The target is an acyl-CoA thioesterase from Pseudonocardiaceae, possibly a single domain of the protein, and the binder is a nanobody of 117 residues. Every structure and binding effect described here is computed, and nothing has been measured.

Target sequence: MSHTLTHRVPFADTDASGRIHWSSVFRWVELAEHELLRAAGVVDVGPFPRRAAEVSYLRGLAAGDEVEIRLDVVRTGRTSVTYGWQVTRDGEVCVEGGHTVVHVDGDGRPAPWPVPAAVSPGR

Starting design: DVQLVESGGGVVQPGGSLRLSCVASGYTVSRASHGWYRQAPGKEREKVAHISRYGSTNYADSAKGRFTISRDESKNTVYLQMNSLRPEDTAAYYCRAFVFELISAYWGQGTLVTVSS

Predicted complex (target, then binder):
């Protein structure tokens, strides 16, 4: 299931060039990720450190631009999930990427991804 | 065993059209993003077109309005339709895929496009 978030780029997300700071997209993507987790019943977002990320910057974004962030799960592991996402402006993809998140226990060790109660086959 | 195989290059007169194909194996094109890049002799490789996993596109300014990237899931193939070709479009054209499940990029071997009278 994908999640979509709309966002107007604030001046605070830009750097001296007038374009977005390269790291700003991660904050927008993380918000969308947290909304997807909350919809799945996961409200504690603390035990989810990041393991890897890849980003392509295809077109510059500036303050005042209205963007849409779309994010979904592309792979689920025992203790990890990989998300794919894009940021579009007027239907044009401007930034695209993916990242892997690990679920950890209270000692910081990888732990099973919090899976919803068992899904029964339709009867 | 991800592989990308480009085809459709050739010699065409200015103003003509070509359609490049990039046949993918080892993954499903709808689960990856793709780009077409080109490299003319003595020049750096440049991005020409991009299609995201969700189908959204982006084009280099030199290609906008003339080139169209698309994909056909039934043939597991990515296309570049090139119209109104100019001599400066002469280059080797390469397909690139980013396979999100693998967090990895892959390249094809390239196909040569020559635009000349």
């Amino acid at each position: 299931m994908s999640h979509t978030l709309t966002h107007r780029v604030p001046f605070a997300d830009t750097d001296a060039s007038g374009r977005i700071h390269w790291s700003s997209v991660f904050r927008w993507v993380e918000l969308a990720e947290h909304e997807l987790l909350r919809a799945a019943g996961v409200v504690d977002v603390g035990p989810f450190p990041r393991r890897a990320a890849e980003v392509s910057y295809l077109r510059g974004l500036a303050a005042g631009d209205e963007v849409e962030i779309r994010l979904d799960v592309v792979r689920t592991g025992r203790t990890s999930v990989t998300y794919g996402w894009q940021v579009t402006r007027d239907g044009e993809v401007c930034v695209e990427g993916g990242h892997t998140v690990v679920h950890v226990d209270g000692d910081g060790r990888p732990a099973p991804w919090p899976v919803p109660a068992a899904v029964s086959p339709g009867r | 065993d991800v592989q990308l195989v480009e085809s459709g290059g050739g010699v065409v007169q200015p103003g003509g059209s070509l359609r490049l194909s990039c046949v993918a194996s080892g993954y499903t094109v709808s689960r990856a993003s793709h780009g077409w890049y080109r490299q003319a002799p003595g020049k750096e490789r440049e991005k020409v077109a991009h299609i995201s996993r969700y189908g959204s596109t982006n084009y280099a300014d030199s290609a906008k309005g003339r080139f169209t990237i698309s994909r056909d899931e039934s043939k597991n193939t990515v296309y570049l339709q090139m119209n109104s070709l100019r001599p400066e479009d002469t280059a080797a054209y390469y397909c690139r895929a980013f396979v999100f499940e693998l967090i990895s990029a892959y390249w094809g071997q390239g196909t040569l496009v020559t635009v000349s009278s």

Residues are numbered sequentially along each chain, not by an antibody scheme. The starting nanobody lies mainly against the target's strands. In CDR2, R53 forms a salt bridge with target D72, Y54 lies against target R70, D72, W85 and Q86, and positions 56 to 58 run alongside target Q86, E92 and V93. Binder S33 and H50 hydrogen bond to target E96. In CDR3, F98, F100 and I103 rest on target residues including E54, V74 and T82, while framework K47 and D61 reach the loop at target L58 and R59. This design is the first running best.

## Step 1: position 98

Swapping F to L at position 98 weakens predicted binding. The CDR3 phenylalanine packs against target E54, while the leucine variant has no reliable pose. Leucine keeps the hydrophobic character, so the flat ring may be what matters. F98 stays.

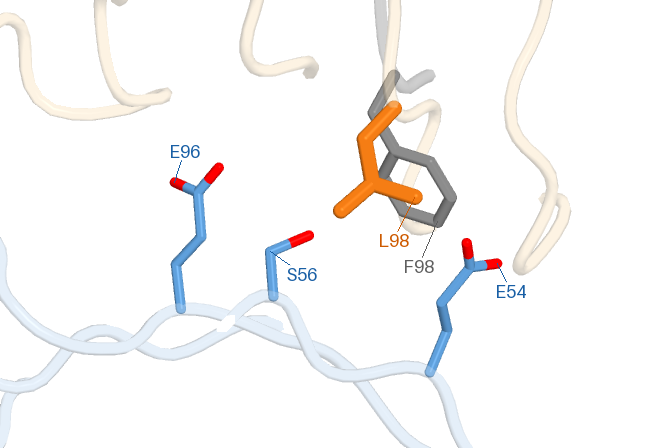
F to L at position 98 near target E54, S56 and E96, with the old side chain gray, the new one orange and target residues blue. The close-ups each come from a single predicted structure, whose polar contacts are dashed; a bond that most other predictions lack is treated as absent in the text.

## Step 2: position 52

With S to M at position 52, the modelled interface deteriorates sharply. This CDR2 serine hydrogen bonds to target Q86 and touches V93. The methionine variant cannot be placed with confidence, perhaps because a long, nonpolar side chain suits a small polar site poorly.

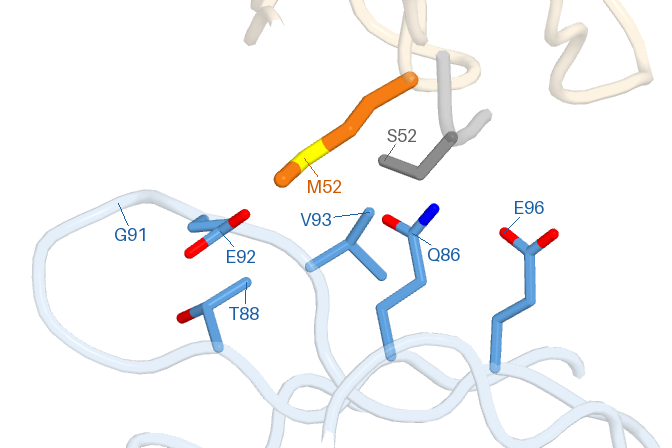
S to M at position 52, with target Q86, E92, V93 and E96.

## Step 3: position 53

R to Y at position 53 is far inferior by the score. The arginine pairs with target D72 and packs on V74. Tyrosine has no positive charge to offer the aspartate, which may be why its pose is uncertain.

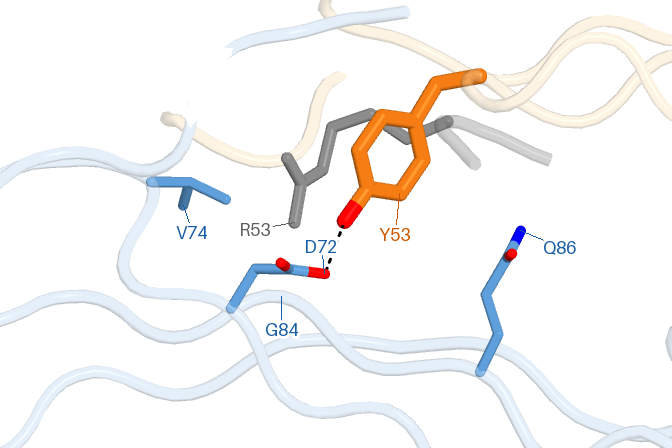
R to Y at position 53, with target D72, V74, G84 and Q86.

## Step 4: position 100

Changing F to R at position 100 is expected to reduce affinity greatly. The CDR3 ring covers target V74, G84, G97 and G98, a valine and glycines with no charge to complement arginine. That mismatch is a plausible cause, though the variant gives no dependable pose.

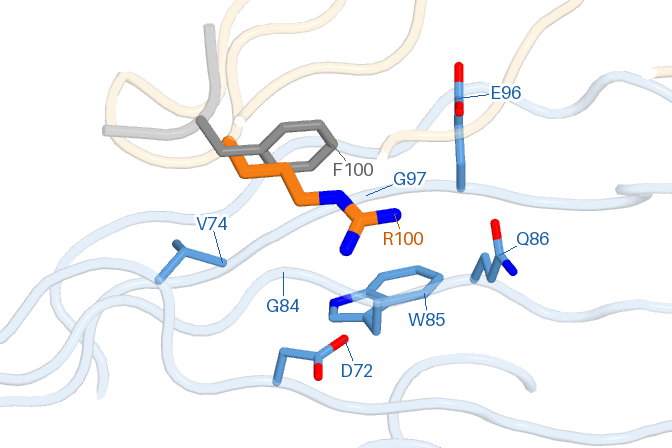
F to R at position 100, with target V74, G84, E96 and G97.

## Step 5: position 54

Predicted binding is weaker with Y to D at position 54. The tyrosine packs against target R70, D72, W85 and Q86, and hydrogen bonds to D72 and the backbone of D72 and G84. Aspartate is much shorter and might be repelled by D72; its placement is unresolved.

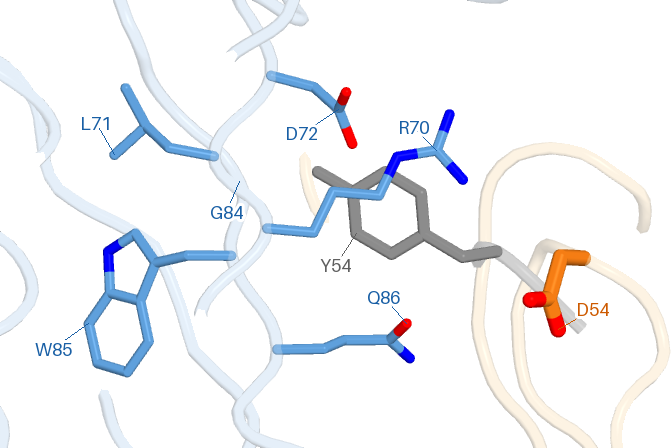
Y to D at position 54, with target R70, D72, W85 and Q86.

## Step 6: position 54

Y to I at position 54 makes the modelled interface deteriorate badly, and no trustworthy pose emerges. Isoleucine has neither the flat face nor the hydroxyl that tyrosine presents around target D72, so hydrophobicity alone seems insufficient.

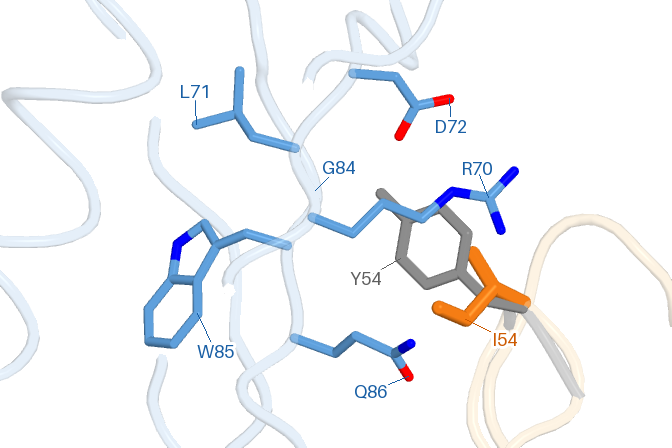
Y to I at position 54, with the variant laid onto the earlier design's pose near target R70, D72, W85 and Q86.

## Step 7: position 33

The swap of S to G at position 33 gives much weaker predicted binding. This CDR1 serine hydrogen bonds to target E96. Glycine removes the hydroxyl and loosens the backbone, and either could account for a variant that finds no settled pose.

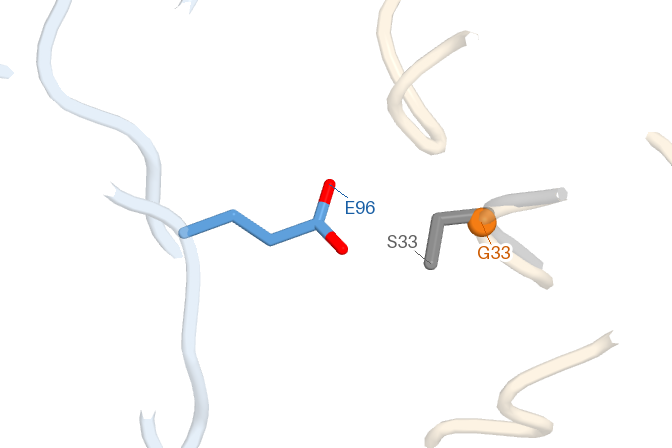
S to G at position 33, with the variant laid onto the earlier design's pose near target E96.

## Step 8: position 54

With Y to R at position 54, the design is greatly inferior by the score. Arginine could in principle pair with target D72, but target R70 is also close, and no convincing pose results. A flexible cation appears unable to replace the ring's packing. The starting design remains the running best.

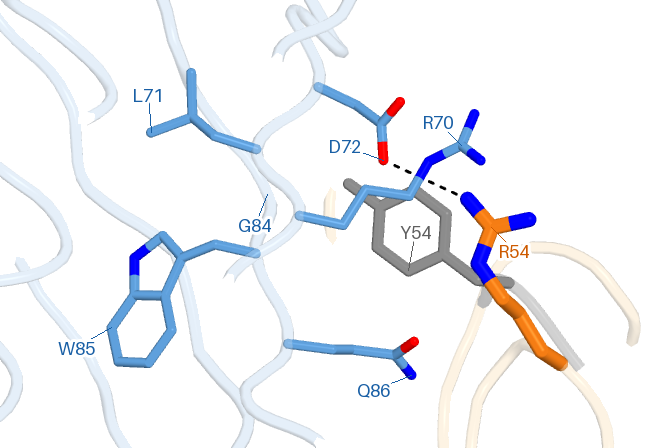
Y to R at position 54, with target R70, D72, W85 and Q86.

## Step 9: position 100

F to P at position 100 improves the modelled interface. Proline keeps the contact with target V74 but gives up those with G84, G97 and G98. Its neighbours gain: binder F98 now packs on target G97, binder E101 on target V74, and binder I103 on target A53. Proline restricts the backbone and may hold CDR3 in a shape that seats these residues better. This variant becomes the running best.

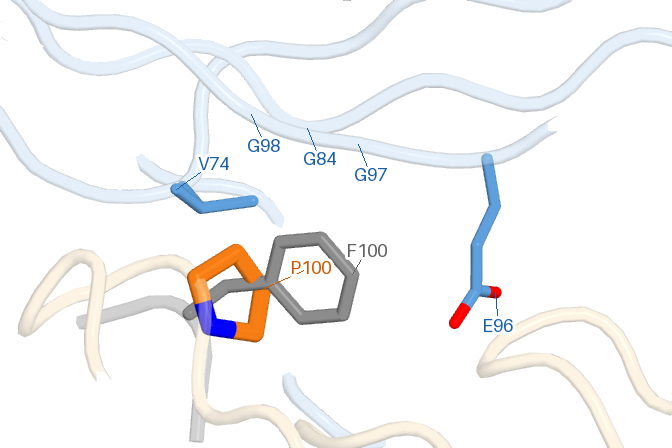
F to P at position 100, with target V74, G84, G97 and G98.

## Step 10: position 53

Replacing R with F at position 53 is expected to reduce affinity substantially. The ring finds packing on target G84 and W85, but the salt bridge to D72 is gone. Together with the tyrosine result, this suggests that aromatic contact cannot make up for the charge pair.

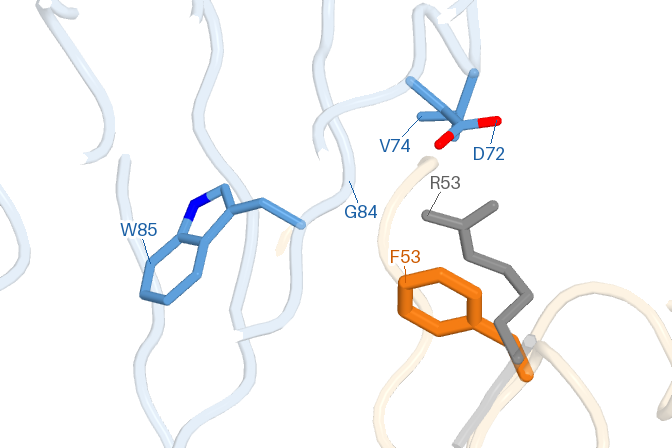
R to F at position 53, with target D72, V74, G84 and W85.

## Step 11: position 96

R to H at position 96 is inferior by the score. In the running best, this CDR3 arginine forms a salt bridge with target E54. Histidine, shorter and mostly neutral, keeps no consistent contact with the target, so reach and charge probably both count.

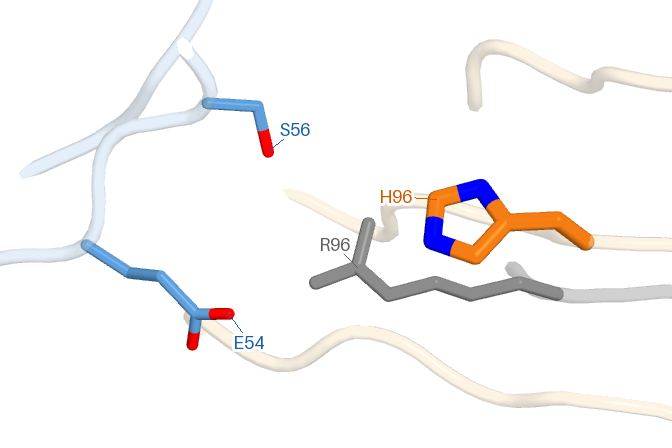
R to H at position 96, with target E54 and S56.

## Step 12: position 98

For F to Y at position 98, predicted binding is far weaker. Tyrosine retains the packing on target E54 and G97 and adds a hydrogen bond to the backbone of target G98. These contacts do not explain the loss.

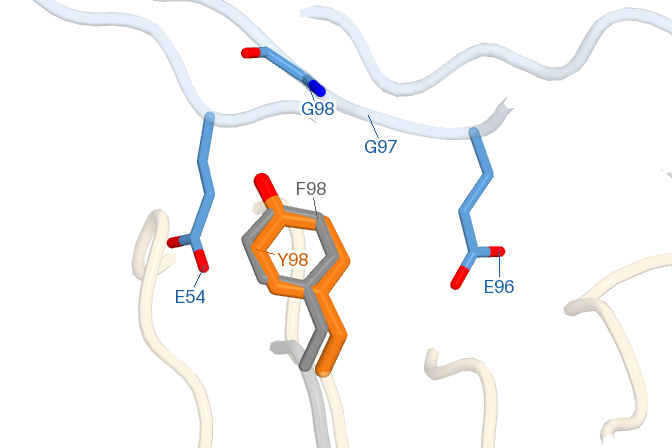
F to Y at position 98, with target E54, E96, G97 and G98.

## Step 13: position 54

The modelled interface deteriorates markedly on swapping Y to N at position 54, and the pose becomes doubtful. Asparagine can hydrogen bond, but it is probably too small to reproduce the tyrosine's spread across target R70, D72, W85 and Q86.

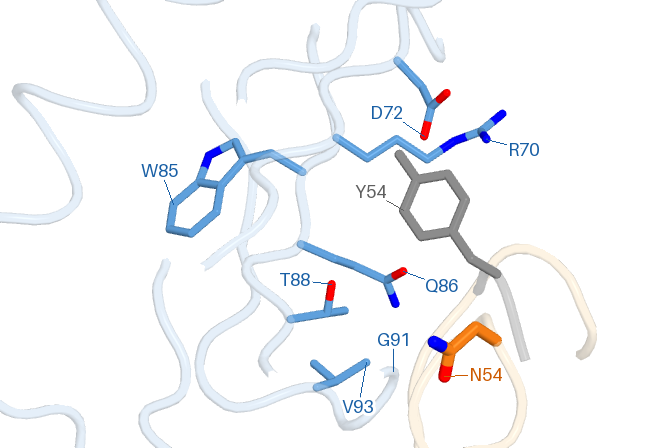
Y to N at position 54, with target R70, D72, W85 and Q86.

## Step 14: position 98

F to Q at position 98 is expected to reduce affinity by a wide margin. The ring that lies on target E54 and G97 gives way to a flexible amide, and no firm pose is found. With leucine and tyrosine also inferior, the site seems to prefer a plain aromatic ring.

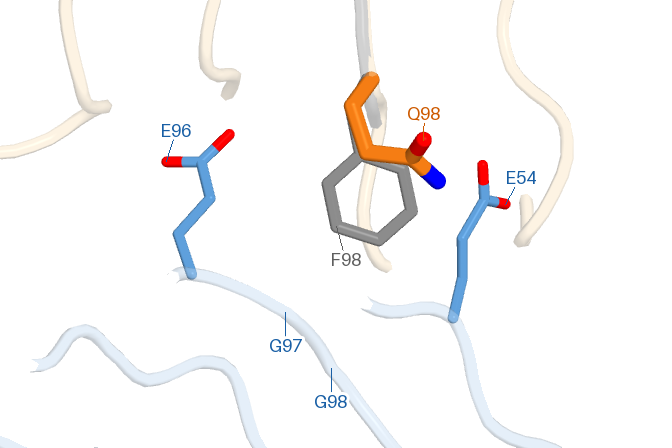
F to Q at position 98, with the variant laid onto the earlier design's pose near target E54, E96, G97 and G98.

## Step 15: position 54

Y to K at position 54 leaves predicted binding much weaker, with no reliable placement. Like arginine, lysine offers target D72 a positive charge but lacks an aromatic ring. Acidic, basic, neutral polar and aliphatic replacements have all lost ground, suggesting that tyrosine's combination of packing and hydrogen bonding is needed.

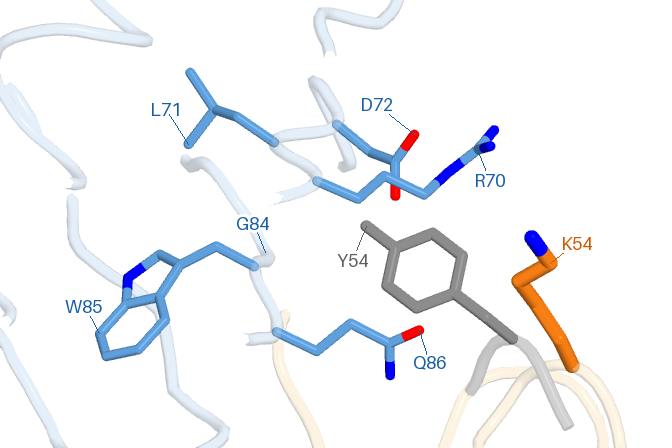
Y to K at position 54, with target R70, D72, W85 and Q86.

## Step 16: position 96

By the score, R to S at position 96 is far inferior. Serine cannot reproduce the salt bridge to target E54, and the variant has no clear pose. This fits the histidine result and again points to a long, positive side chain.

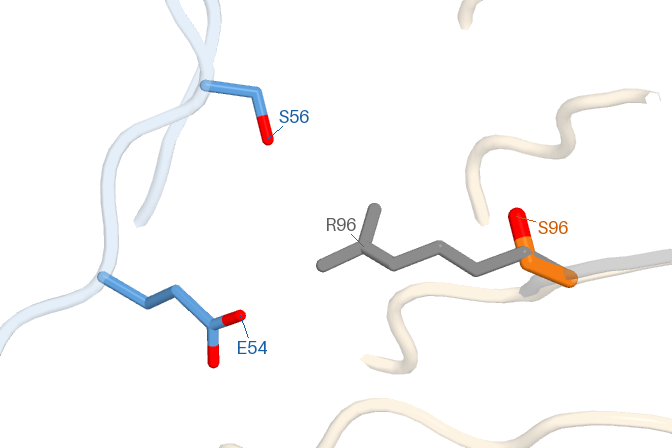
R to S at position 96, with the variant laid onto the earlier design's pose near target E54 and S56.

## Step 17: position 103

With I to K at position 103, the modelled interface deteriorates severely. The CDR3 isoleucine nestles among target A52, A53, T82, G98 and H99. Burying a charge in this largely uncharged patch is probably costly, although the lysine variant is too uncertainly placed to show it. The design from step 9 is still the running best.

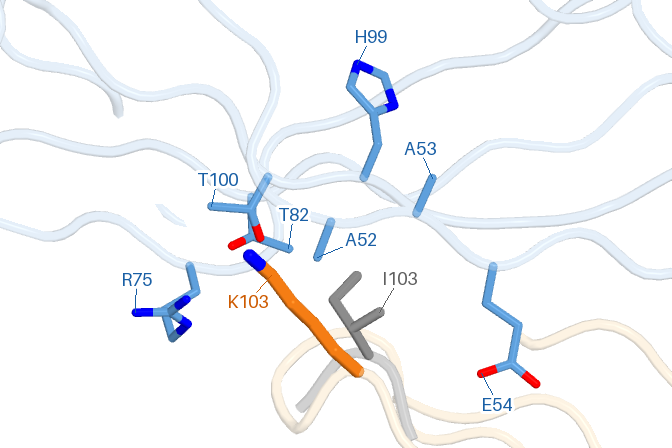
I to K at position 103, with the variant laid onto the earlier design's pose near target A52, A53, T82 and H99.

## Step 18: position 58

N to D at position 58 is expected to enhance affinity. This CDR2 residue still packs on target E92 and bonds to the backbone of V93, but its hydrogen bond to E92 becomes a close approach of like charges, which does not explain a gain. The benefit may lie elsewhere: binder R96 gains a salt bridge and binder F98 gains packing, both with target E96, and binder P100 reaches target G84. The swap joins P100 in the running best.

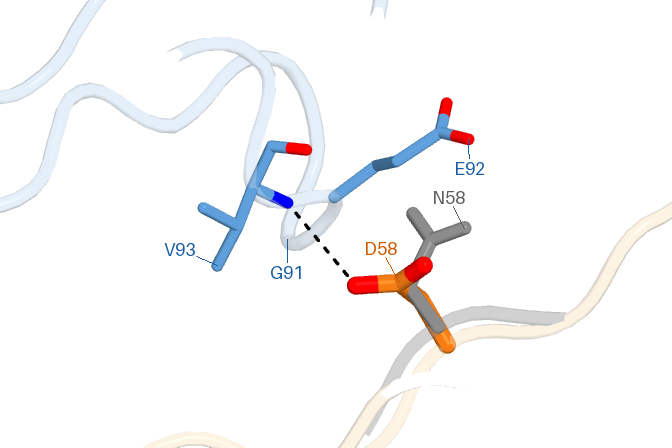
N to D at position 58, with the old binder laid onto the new pose near target G91, E92 and V93.

## Step 19: position 52

Predicted binding is stronger with S to D at position 52. In the running best, the serine only grazes target Q86, whereas aspartate both hydrogen bonds to it and packs against it. A short carboxylate seems able to meet the glutamine's amide in a way that methionine could not. The swap is kept.

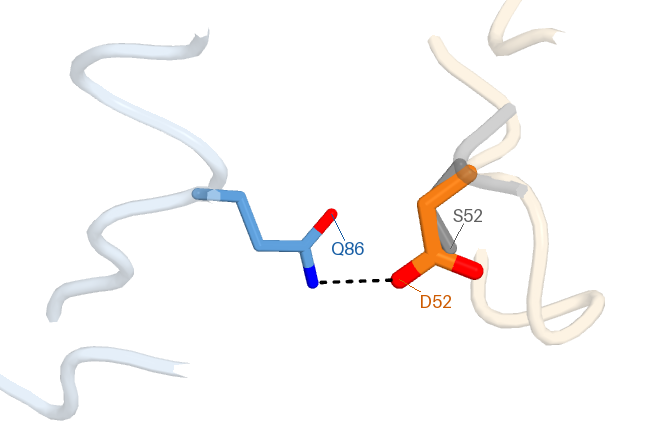
S to D at position 52, with target Q86.

## The resulting design

The overall best carries F to P at position 100, N to D at position 58 and S to D at position 52. It is far superior to the start by the score, and its interface is predicted with confidence.

Final design: DVQLVESGGGVVQPGGSLRLSCVASGYTVSRASHGWYRQAPGKEREKVAHIDRYGSTDYADSAKGRFTISRDESKNTVYLQMNSLRPEDTAAYYCRAFVPELISAYWGQGTLVTVSS

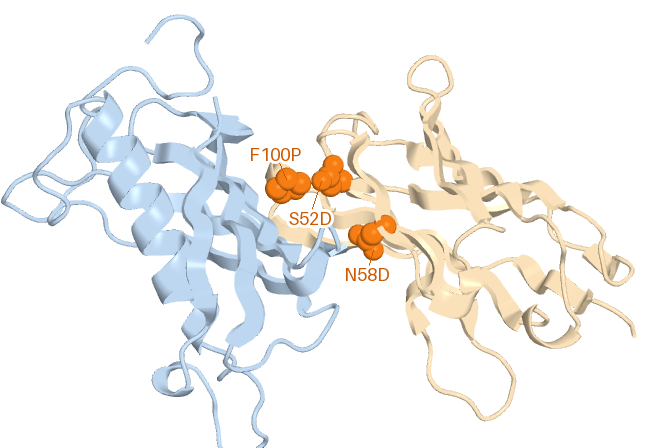
The whole final complex, with the target pale blue, the binder pale orange and the side chains that differ from the start as orange spheres.

## What this target wants

In CDR2, the predictions favor arginine at binder position 53 to pair with target D72, and tyrosine at 54 to pack on target R70 and Q86 while bonding to D72. Aspartate is preferred at binder 52, facing target Q86, and at 58, where the reason is less clear. Nearby, binder K47 forms a salt bridge with target E92 in the final model.

Target E96 gathers polar partners: binder S33, H50 and R96. The predictions favor keeping the hydroxyl at 33 and a long cation at 96, while H50 is untested. Along CDR3 they favor nonpolar side chains of particular shapes: phenylalanine at binder 98 over target E54, E96 and G97, proline at 100 against target V74 and G84, and isoleucine at 103 among target A52, A53, T82 and H99.

They argue against positive charge at binder 100 or 103, a long nonpolar side chain at 52, an aromatic ring in place of R53, a nonaromatic residue in place of Y54, and even an added hydroxyl on F98.